The target is a cupin domain-containing protein from Parabacteroides, possibly one domain of it: MKEKQGLSKVEIKRVVIPQSGKAEYHLHPCSVVGHVVSGTLSFHVEGEKAQLLTGGEVFYEPKNKPILHFDNASDSEFLVFIAYYLIEECEDLIVLLPEK

The starting binder is a nanobody, numbered sequentially rather than by an antibody scheme: QVQLVESGGRLVQTGGSLRLSCAASGDTSIIQQMGWFRQAPGKEREFVAAILLGFAITYYADSVAGRFTISRDNAKNTVALQMNSLKPEDTAIYYCAAGLDAEYVDDYDYWGQGTQVTVSS

A model of the two together, with the target as the first chain:
């Protein structure tokens, strides 16, 4: 994170995604940071380089930036990650975008 | 306390399509995932599809992948299951379920009463 954040709270979620789970095209009105616990995350912020992240690696979903991929890259193993929602004054935590 | 009400189940022909809807009411802000399950006569309830509300991540049972789509209405606290290319083996009571966290794939705390889907030959 490269900017000051005026947070009202942090919500922390441990999430398990079965094999082949895929995110729809979306953005977060408030930033999300997190890290992979186990498995492989296919992660792509629009306009940035696509990444494959494994255990111990971190991800950053900047507020209001479209997310092209946030998927379990495995068709056979679970993905586990911890996400930290950095909540400011946003009412919605996620917004679905029209398909590209 | 969360209440779930399914709608849309009916009789359809093989190859047809059907859209189920699930309306959540009560303390809906605590819901972290929603899913669809089904139970055919004489069988155990089985998973169909889920959506993780905080990340818009969807996943499906192998038996319905490519034919069914789970979706969410951002504004309405509703989740839908679009069922295409229906087969007789899709005949079941379909249940909507809601979970208070996404730490485990089968961790659902609230269940609807179910809606009957019947697919005729």
């Amino acid at each position: 994170m490269k900017e000051k954040q005026g947070l009202s709270k942090v919500e922390i979620k441990r999430v398990v995604i079965p094999q082949s789970g895929k995110a729809e095209y979306h953005l977060h009105p408030c930033s999300v940071v997190g890290h992979v616990v186990s498995g492989t995350l296919s992660f792509h912020v629009e306009g940035e380089k696509a990444q494959l992240l494994t255990g111990g690696e971190v991800f950053y979903e900047p507020k209001n930036k479209p997310i092209l991929h946030f998927d379990n890259a495995s068709d056979s193993e679970f993905l586990v990650f911890i996400a930290y929602y950095l909540i400011e004054e946003c009412e919605d935590l996620i917004v679905l975008l029209p398909e590209k | 306390q969360v209440q779930l009400v399914e709608s849309g189940g009916r009789l359809v022909q093989t190859g047809g399509s059907l859209r189920l809807s699930c309306a959540a009411s009560g303390d809906t802000s605590i819901i972290q995932q929603m899913g669809w399950f089904r139970q055919a006569p004489g069988k155990e309830r089985e998973f169909v599809a889920a959506i993780l509300l905080g990340f818009a991540i969807t996943y499906y049972a192998d038996s319905v992948a490519g034919r069914f789509t789970i979706s969410r209405d951002n504004a309405k606290n509703t989740v839908a299951l679009q069922m295409n290319s229906l087969k007789p083996e899709d005949t079941a009571i379909y249940y909507c379920a809601a979970g208070l966290d996404a730490e485990y794939v089968d961790d659902y705390d609230y269940w609807g009463q179910g809606t009957q889907v019947t697919v005729s030959s």

The site centers on a target strand running from K13 to I17 and the loop that follows, P18 to E24, with F70, F81, A83 and Y85 nearby. The binder's CDR1 reaches target K13, CDR2 lies along the loop and against the aromatic residues, and CDR3 meets the strand. All structures and effects on binding described here come from computer prediction, and none has been tested in a laboratory.

## Design 1: T58W

What happens when T58W puts a large ring into CDR2?

The design ranks worse and is set aside. Binder T58 forms a backbone-to-backbone hydrogen bond with target K22, whereas the mutant has no reliably predicted binding position. Tryptophan could make the same bond in principle, so its bulk may be what disturbs the pairing.

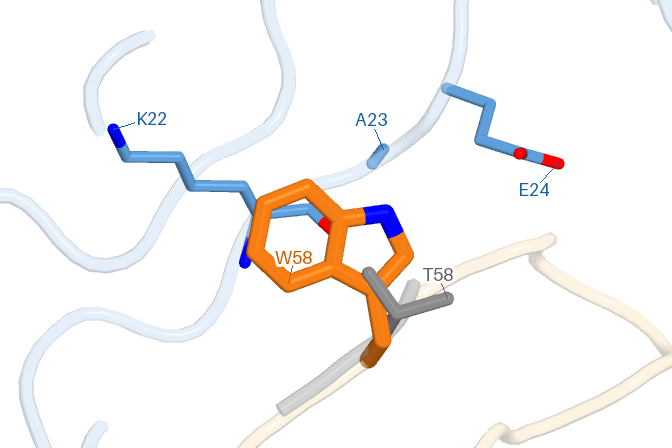
T58W beside target K22, A23 and E24, with the old side chain gray, the new one orange and target residues blue. Throughout, dashed lines are the polar contacts of just the one model drawn; the discussion ignores those that don't recur across predictions.

## Design 2: A102T and D107E

How does CDR3 respond to A102T and D107E?

Computed binding is essentially unchanged, and neither mutation is kept. Binder T102 retains alanine's backbone bond to target V16, adds a hydrogen bond to the R14 backbone and rests against V15. Binder F55 also picks up target K13, while position 107 has no lasting contact as either acid. Added contacts do not guarantee a better rank.

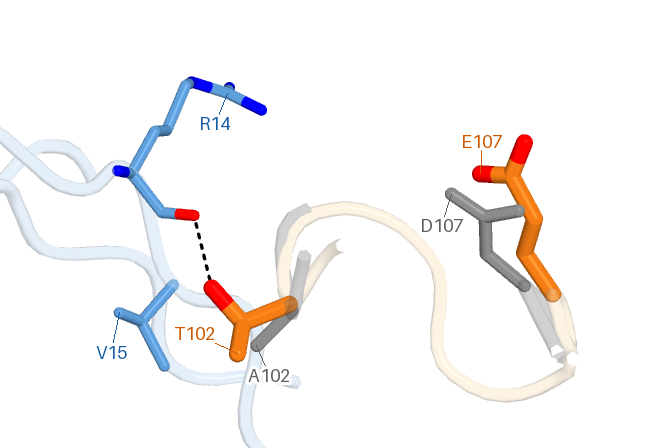
A102T and D107E, with target R14 and V15.

## Design 3: Y59P

Can proline stand in for tyrosine in CDR2, as in Y59P?

Computed binding goes down sharply, so tyrosine stays. Binder Y59 lies against target P18, a favorable meeting of an aromatic face and a proline ring. The mutant cannot be placed with confidence. Proline removes that face and restricts the backbone next to binder T58, and either could matter.

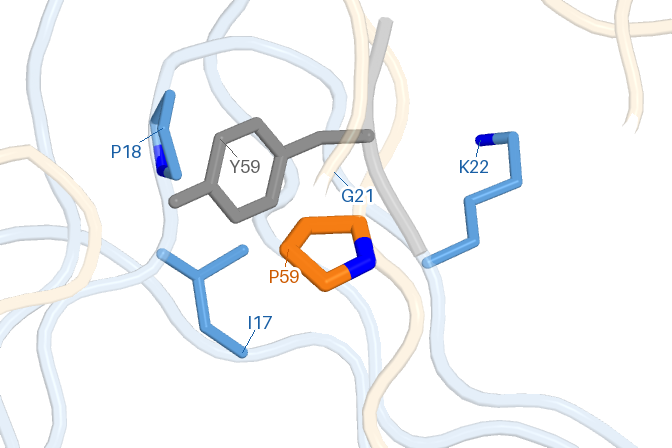
Y59P near target I17, P18, G21 and K22.

## Design 4: A56Q and Y59D

What do two polar CDR2 mutations, A56Q and Y59D, do together?

This design is expected to be a much weaker binder and is dropped. Before the change, binder A56 pairs its backbone with target E24, and Y59 covers target P18. Afterward, the complex is too uncertain to read. A short, charged aspartate seems a poor partner for proline, but A56Q may share the blame.

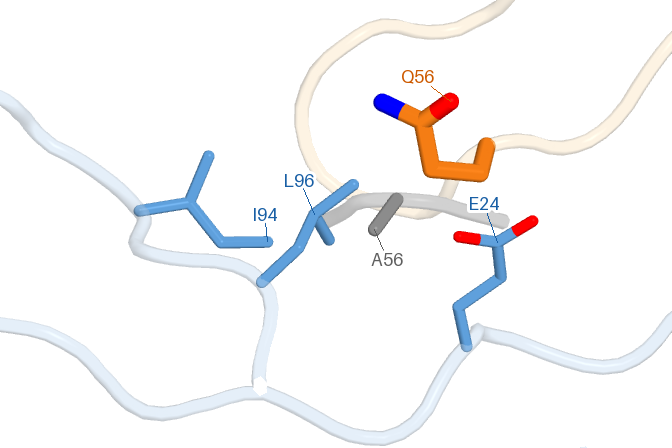
A56Q with target E24, I94 and L96.

## Design 5: T58S and E103D

Does it matter if T58S trims CDR2 and E103D trims CDR3?

The rank stays about level, and the starting sequence remains the working design. Binder S58 preserves the backbone bond to target K22, suggesting that threonine's methyl group is dispensable. Binder E103 lies against target R14, while the shorter D103 only grazes R14 and V16, at no evident cost to the pair.

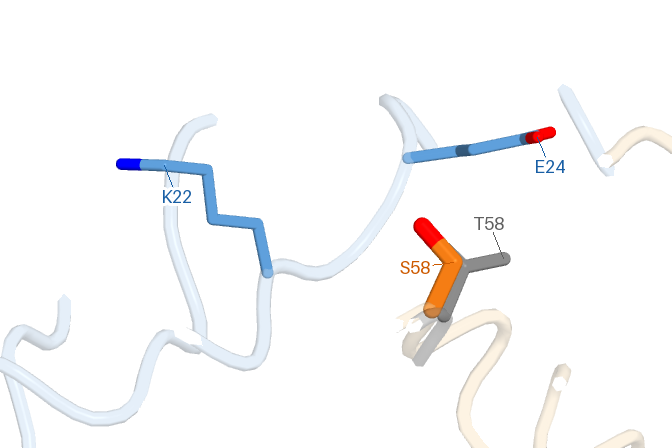
T58S with target K22 and E24.

## Design 6: F55Y and A102L

What follows from F55Y in CDR2 combined with A102L in CDR3?

Computed binding goes down, and both mutations are discarded. Binder F55 sits against target F81, A83 and Y85, and A102 bonds to the backbone of target V16. The mutant yields no dependable arrangement. A hydroxyl may be awkward in that largely nonpolar patch, or leucine may crowd the strand.

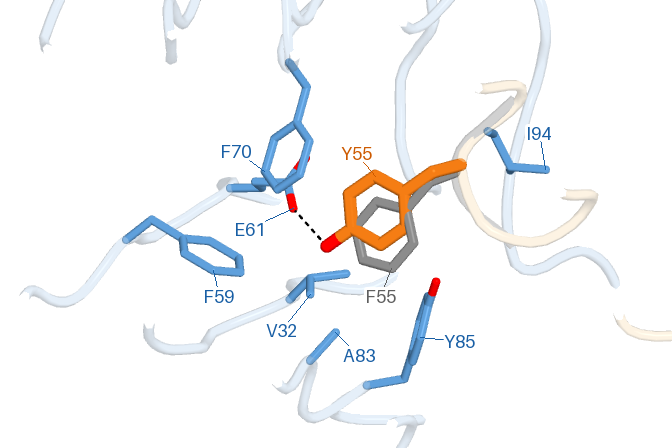
F55Y among target V32, F59, E61, F70, A83, Y85 and I94.

## Design 7: Y59L

How does the CDR2 mutation Y59L fare?

It ranks worse, so the working design is unchanged. Binder L59 still touches target P18, and new contacts appear between binder T58 and target E24 and between binder N74 and target L96. The contacts alone do not explain the decline, though leucine may match the proline ring less well than a flat aromatic side chain does.

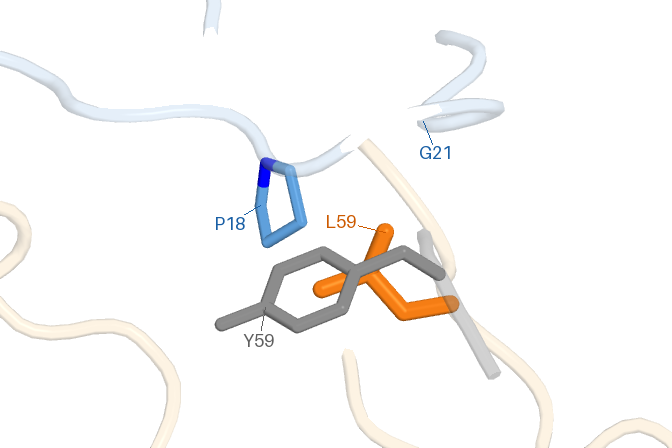
Y59L beside target P18 and G21.

## Design 8: Q32E and A102T

What is the effect of Q32E in CDR1 together with A102T in CDR3?

Computed binding goes up, and this becomes the working design. The hydrogen bond from binder Q32 to target K13 becomes a salt bridge, with glutamate opposite the positive lysine. Binder T102 again keeps the backbone bond to target V16 and adds the R14 backbone and V15. Since A102T brought no gain alongside D107E, the salt bridge is a plausible cause, but neither mutation is tested alone.

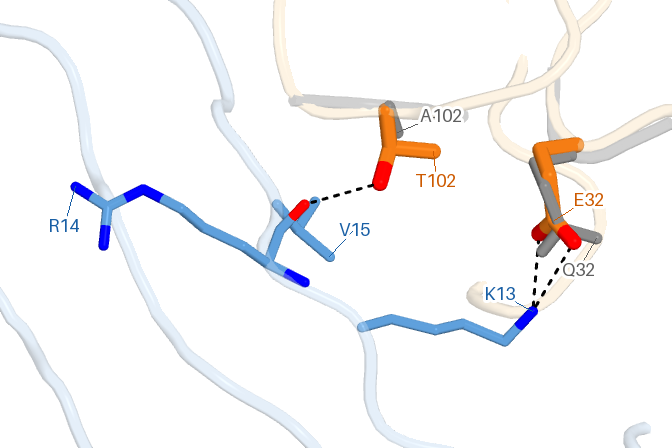
Q32E and A102T with target K13, R14 and V15.

## Design 9: E32R and F55Y

What happens with E32R in CDR1 and F55Y in CDR2?

The design ranks far worse and is not carried forward. In the working design, binder E32 pairs with target K13, and F55 touches target K13, V15, F81, A83 and Y85. The mutant has no trustworthy placement. Arginine would face a like charge and probably be repelled, although tyrosine may also contribute.

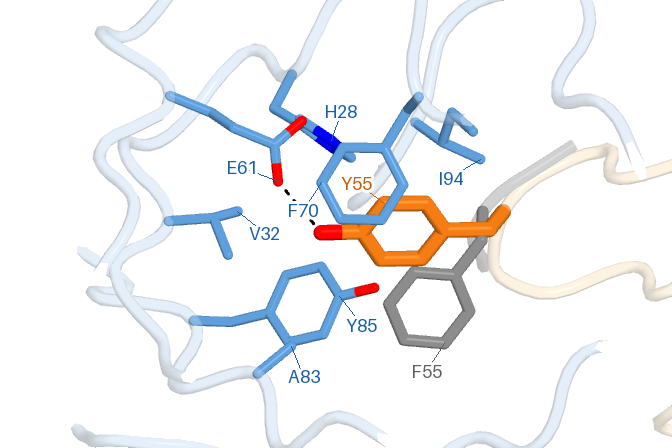
F55Y with target H28, V32, E61, F70, A83, Y85 and I94.

## Design 10: Y59K

How well does CDR2 take the lysine of Y59K?

A much weaker binder is expected, and Y59 is retained. Binder K59 still reaches target P18, while binder E32 settles against target K13 and binder T58 against target E24. Those contacts do not account for so large a fall. As with leucine, the missing aromatic face may matter, and lysine also brings a charge to a nonpolar contact.

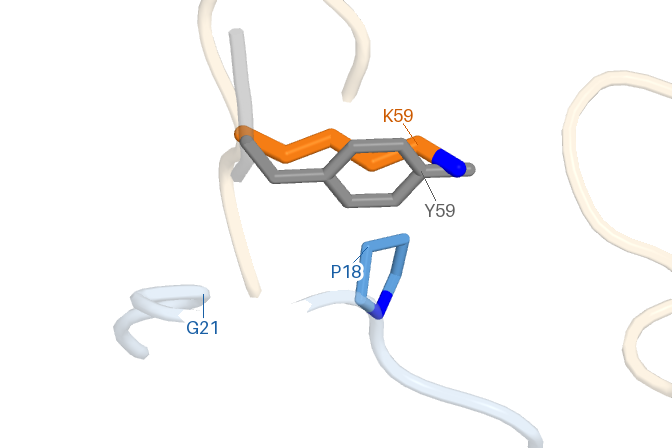
Y59K beside target P18 and G21.

## Design 11: L53I and F55Y

What comes of pairing L53I with F55Y in CDR2?

Computed binding goes down, and the pair is dropped. Binder position 53 only brushes target I94 either way. Binder Y55 keeps target F81, A83 and Y85, trades K13 and V15 for H28 and F70, and hydrogen-bonds to E61. Burying these polar groups may cost more than the bond repays. F55Y has now accompanied a decline with three different partners, which makes it suspect without isolating it.

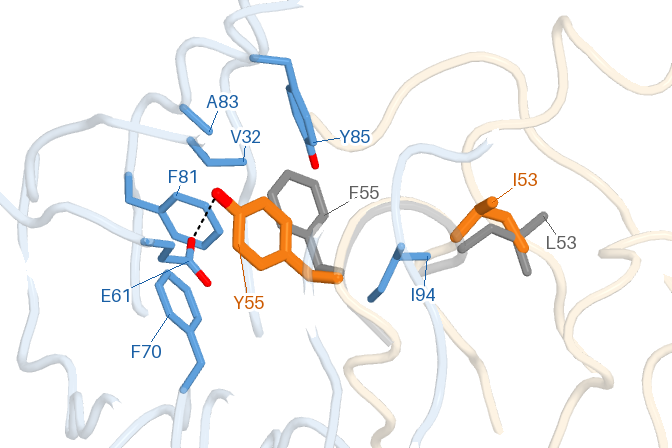
L53I and F55Y with target V32, E61, F70, F81, A83, Y85 and I94.

## Design 12: V105P

What does V105P do in CDR3?

It ranks better and joins the working design. Binder V105 touches target P18 in the previous working design, while P105 lies against both V16 and P18. The compact ring probably suits this nonpolar surface, and it may also hold CDR3 in a useful shape.

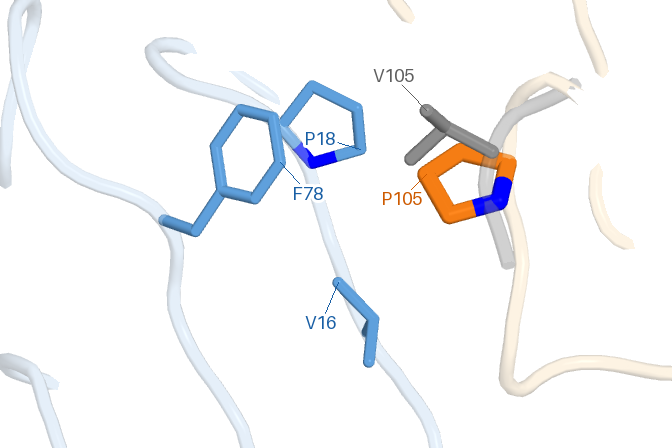
V105P with target V16, P18 and F78.

## Design 13: I57W and Y59F

How do the aromatic CDR2 mutations I57W and Y59F perform?

Computed binding goes down steeply, and neither is kept. Binder I57 fits against target I17, G21, K22, A23 and F70. W57 keeps only A23 and F70 of these and reaches H26, F81 and I94, while binder position 59 moves from target P18 to I17.

The whole nanobody shifts, and binder L52, G54 and F55 lose their respective contacts with target I17, Y85 and F81. Tryptophan's size is a likely cause, though Y59F cannot be cleared.

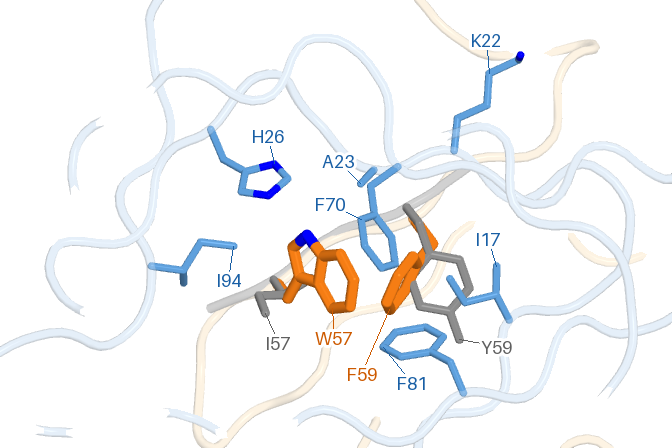
I57W and Y59F with target I17, K22, A23, H26, F70, F81 and I94, with the old binder overlaid on the new pose.

## Design 14: Q33K

Does Q33K in CDR1 make a difference?

The design is expected to be a stronger binder, so K33 enters the working design. Neither glutamine nor lysine makes a persistent contact with the target here, leaving the gain unexplained. An indirect effect on the binder's loops or overall charge is possible.

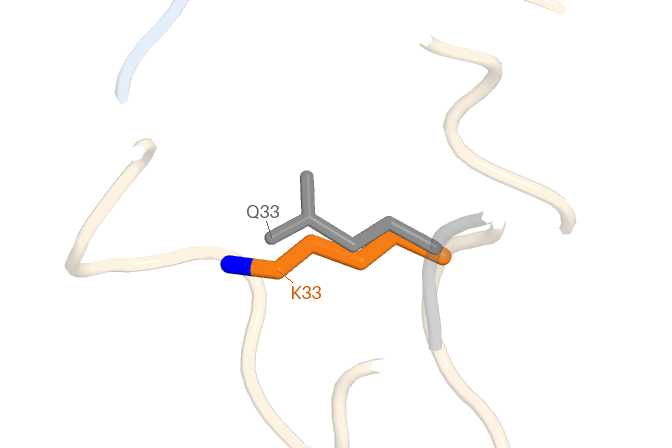
Q33K, with no target residue close enough to be drawn.

## Design 15: F55Q and I57V

What results from F55Q and I57V in CDR2?

Computed binding goes up, and both mutations pass into the working design. Binder Q55 gives up phenylalanine's packing against target K13, F81, A83 and Y85, but keeps V15 and hydrogen-bonds to Y85. Binder V57 lets go of target F70 while holding I17, G21, K22 and A23.

Elsewhere, binder L52 leaves target I17, binder G54 loses its bond to target Y85, and framework R72 gains target L96. Smaller side chains may let CDR2 seat more comfortably, but the credit belongs to the pair.

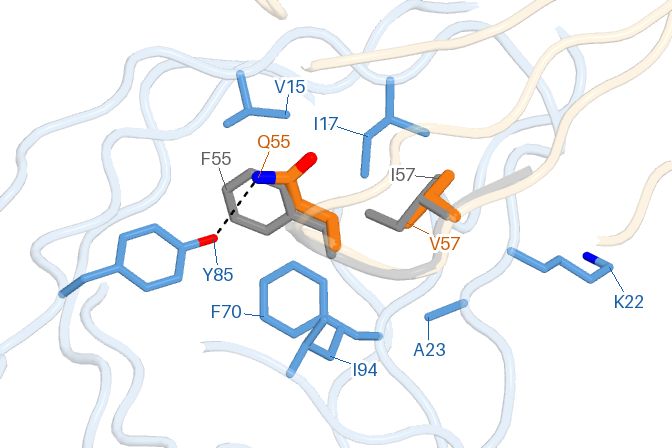
F55Q and I57V with target V15, I17, K22, A23, F70, Y85 and I94.

## Design 16: E103W and P105S

What is the result of E103W and P105S in CDR3?

The design ranks far worse and is set aside. Binder E103 now forms a salt bridge with target R14, which W103 can only lean against. Binder S105 loses proline's hold on target V16 and P18. New contacts from binder G54 to target Y85 and binder N74 to target L96 apparently cannot make up for these losses.

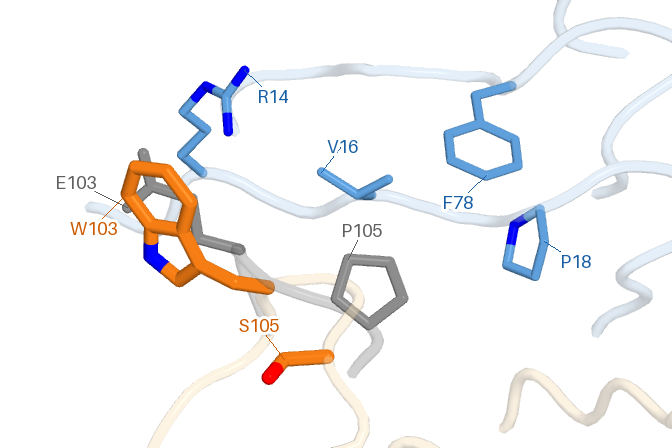
E103W and P105S with target R14, V16, P18 and F78.

## What this target wants

Design 15 is the best overall, carrying Q32E, Q33K, F55Q, I57V, A102T and V105P. It ranks far better than the start and has a confidently predicted interface.

Its sequence is: QVQLVESGGRLVQTGGSLRLSCAASGDTSIIEKMGWFRQAPGKEREFVAAILLGQAVTYYADSVAGRFTISRDNAKNTVALQMNSLKPEDTAIYYCAAGLDTEYPDDYDYWGQGTQVTVSS

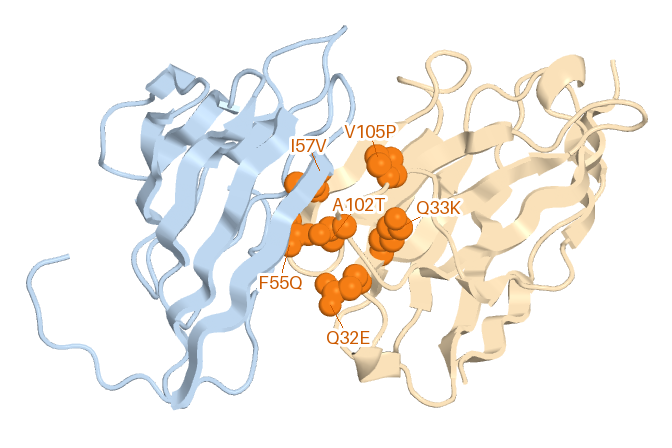
The final complex, with the target pale blue, the binder pale orange and side chains that differ from the start as orange spheres.

Along the target's strand, the predictions favor acidic residues at binder positions 32 and 103, facing target K13 and R14. Binder position 102 pairs with the target backbone and accepts a small residue such as alanine or threonine. Proline at 105 suits target V16 and P18.

Along the target's loop, they favor small residues at binder positions 56 and 58, whose backbones bond to target E24 and K22, and tyrosine at 59 over target P18. Glutamine at 55, bonded to target Y85, does well together with compact valine at 57. Lysine at 33 is favored for reasons the contacts do not reveal.

The predictions argue against tryptophan at binder position 58 and against proline, leucine or lysine at 59. On the less certain evidence of paired mutations, they also discourage arginine at 32, tyrosine at 55, tryptophan at 57, and giving up E103 and P105 together.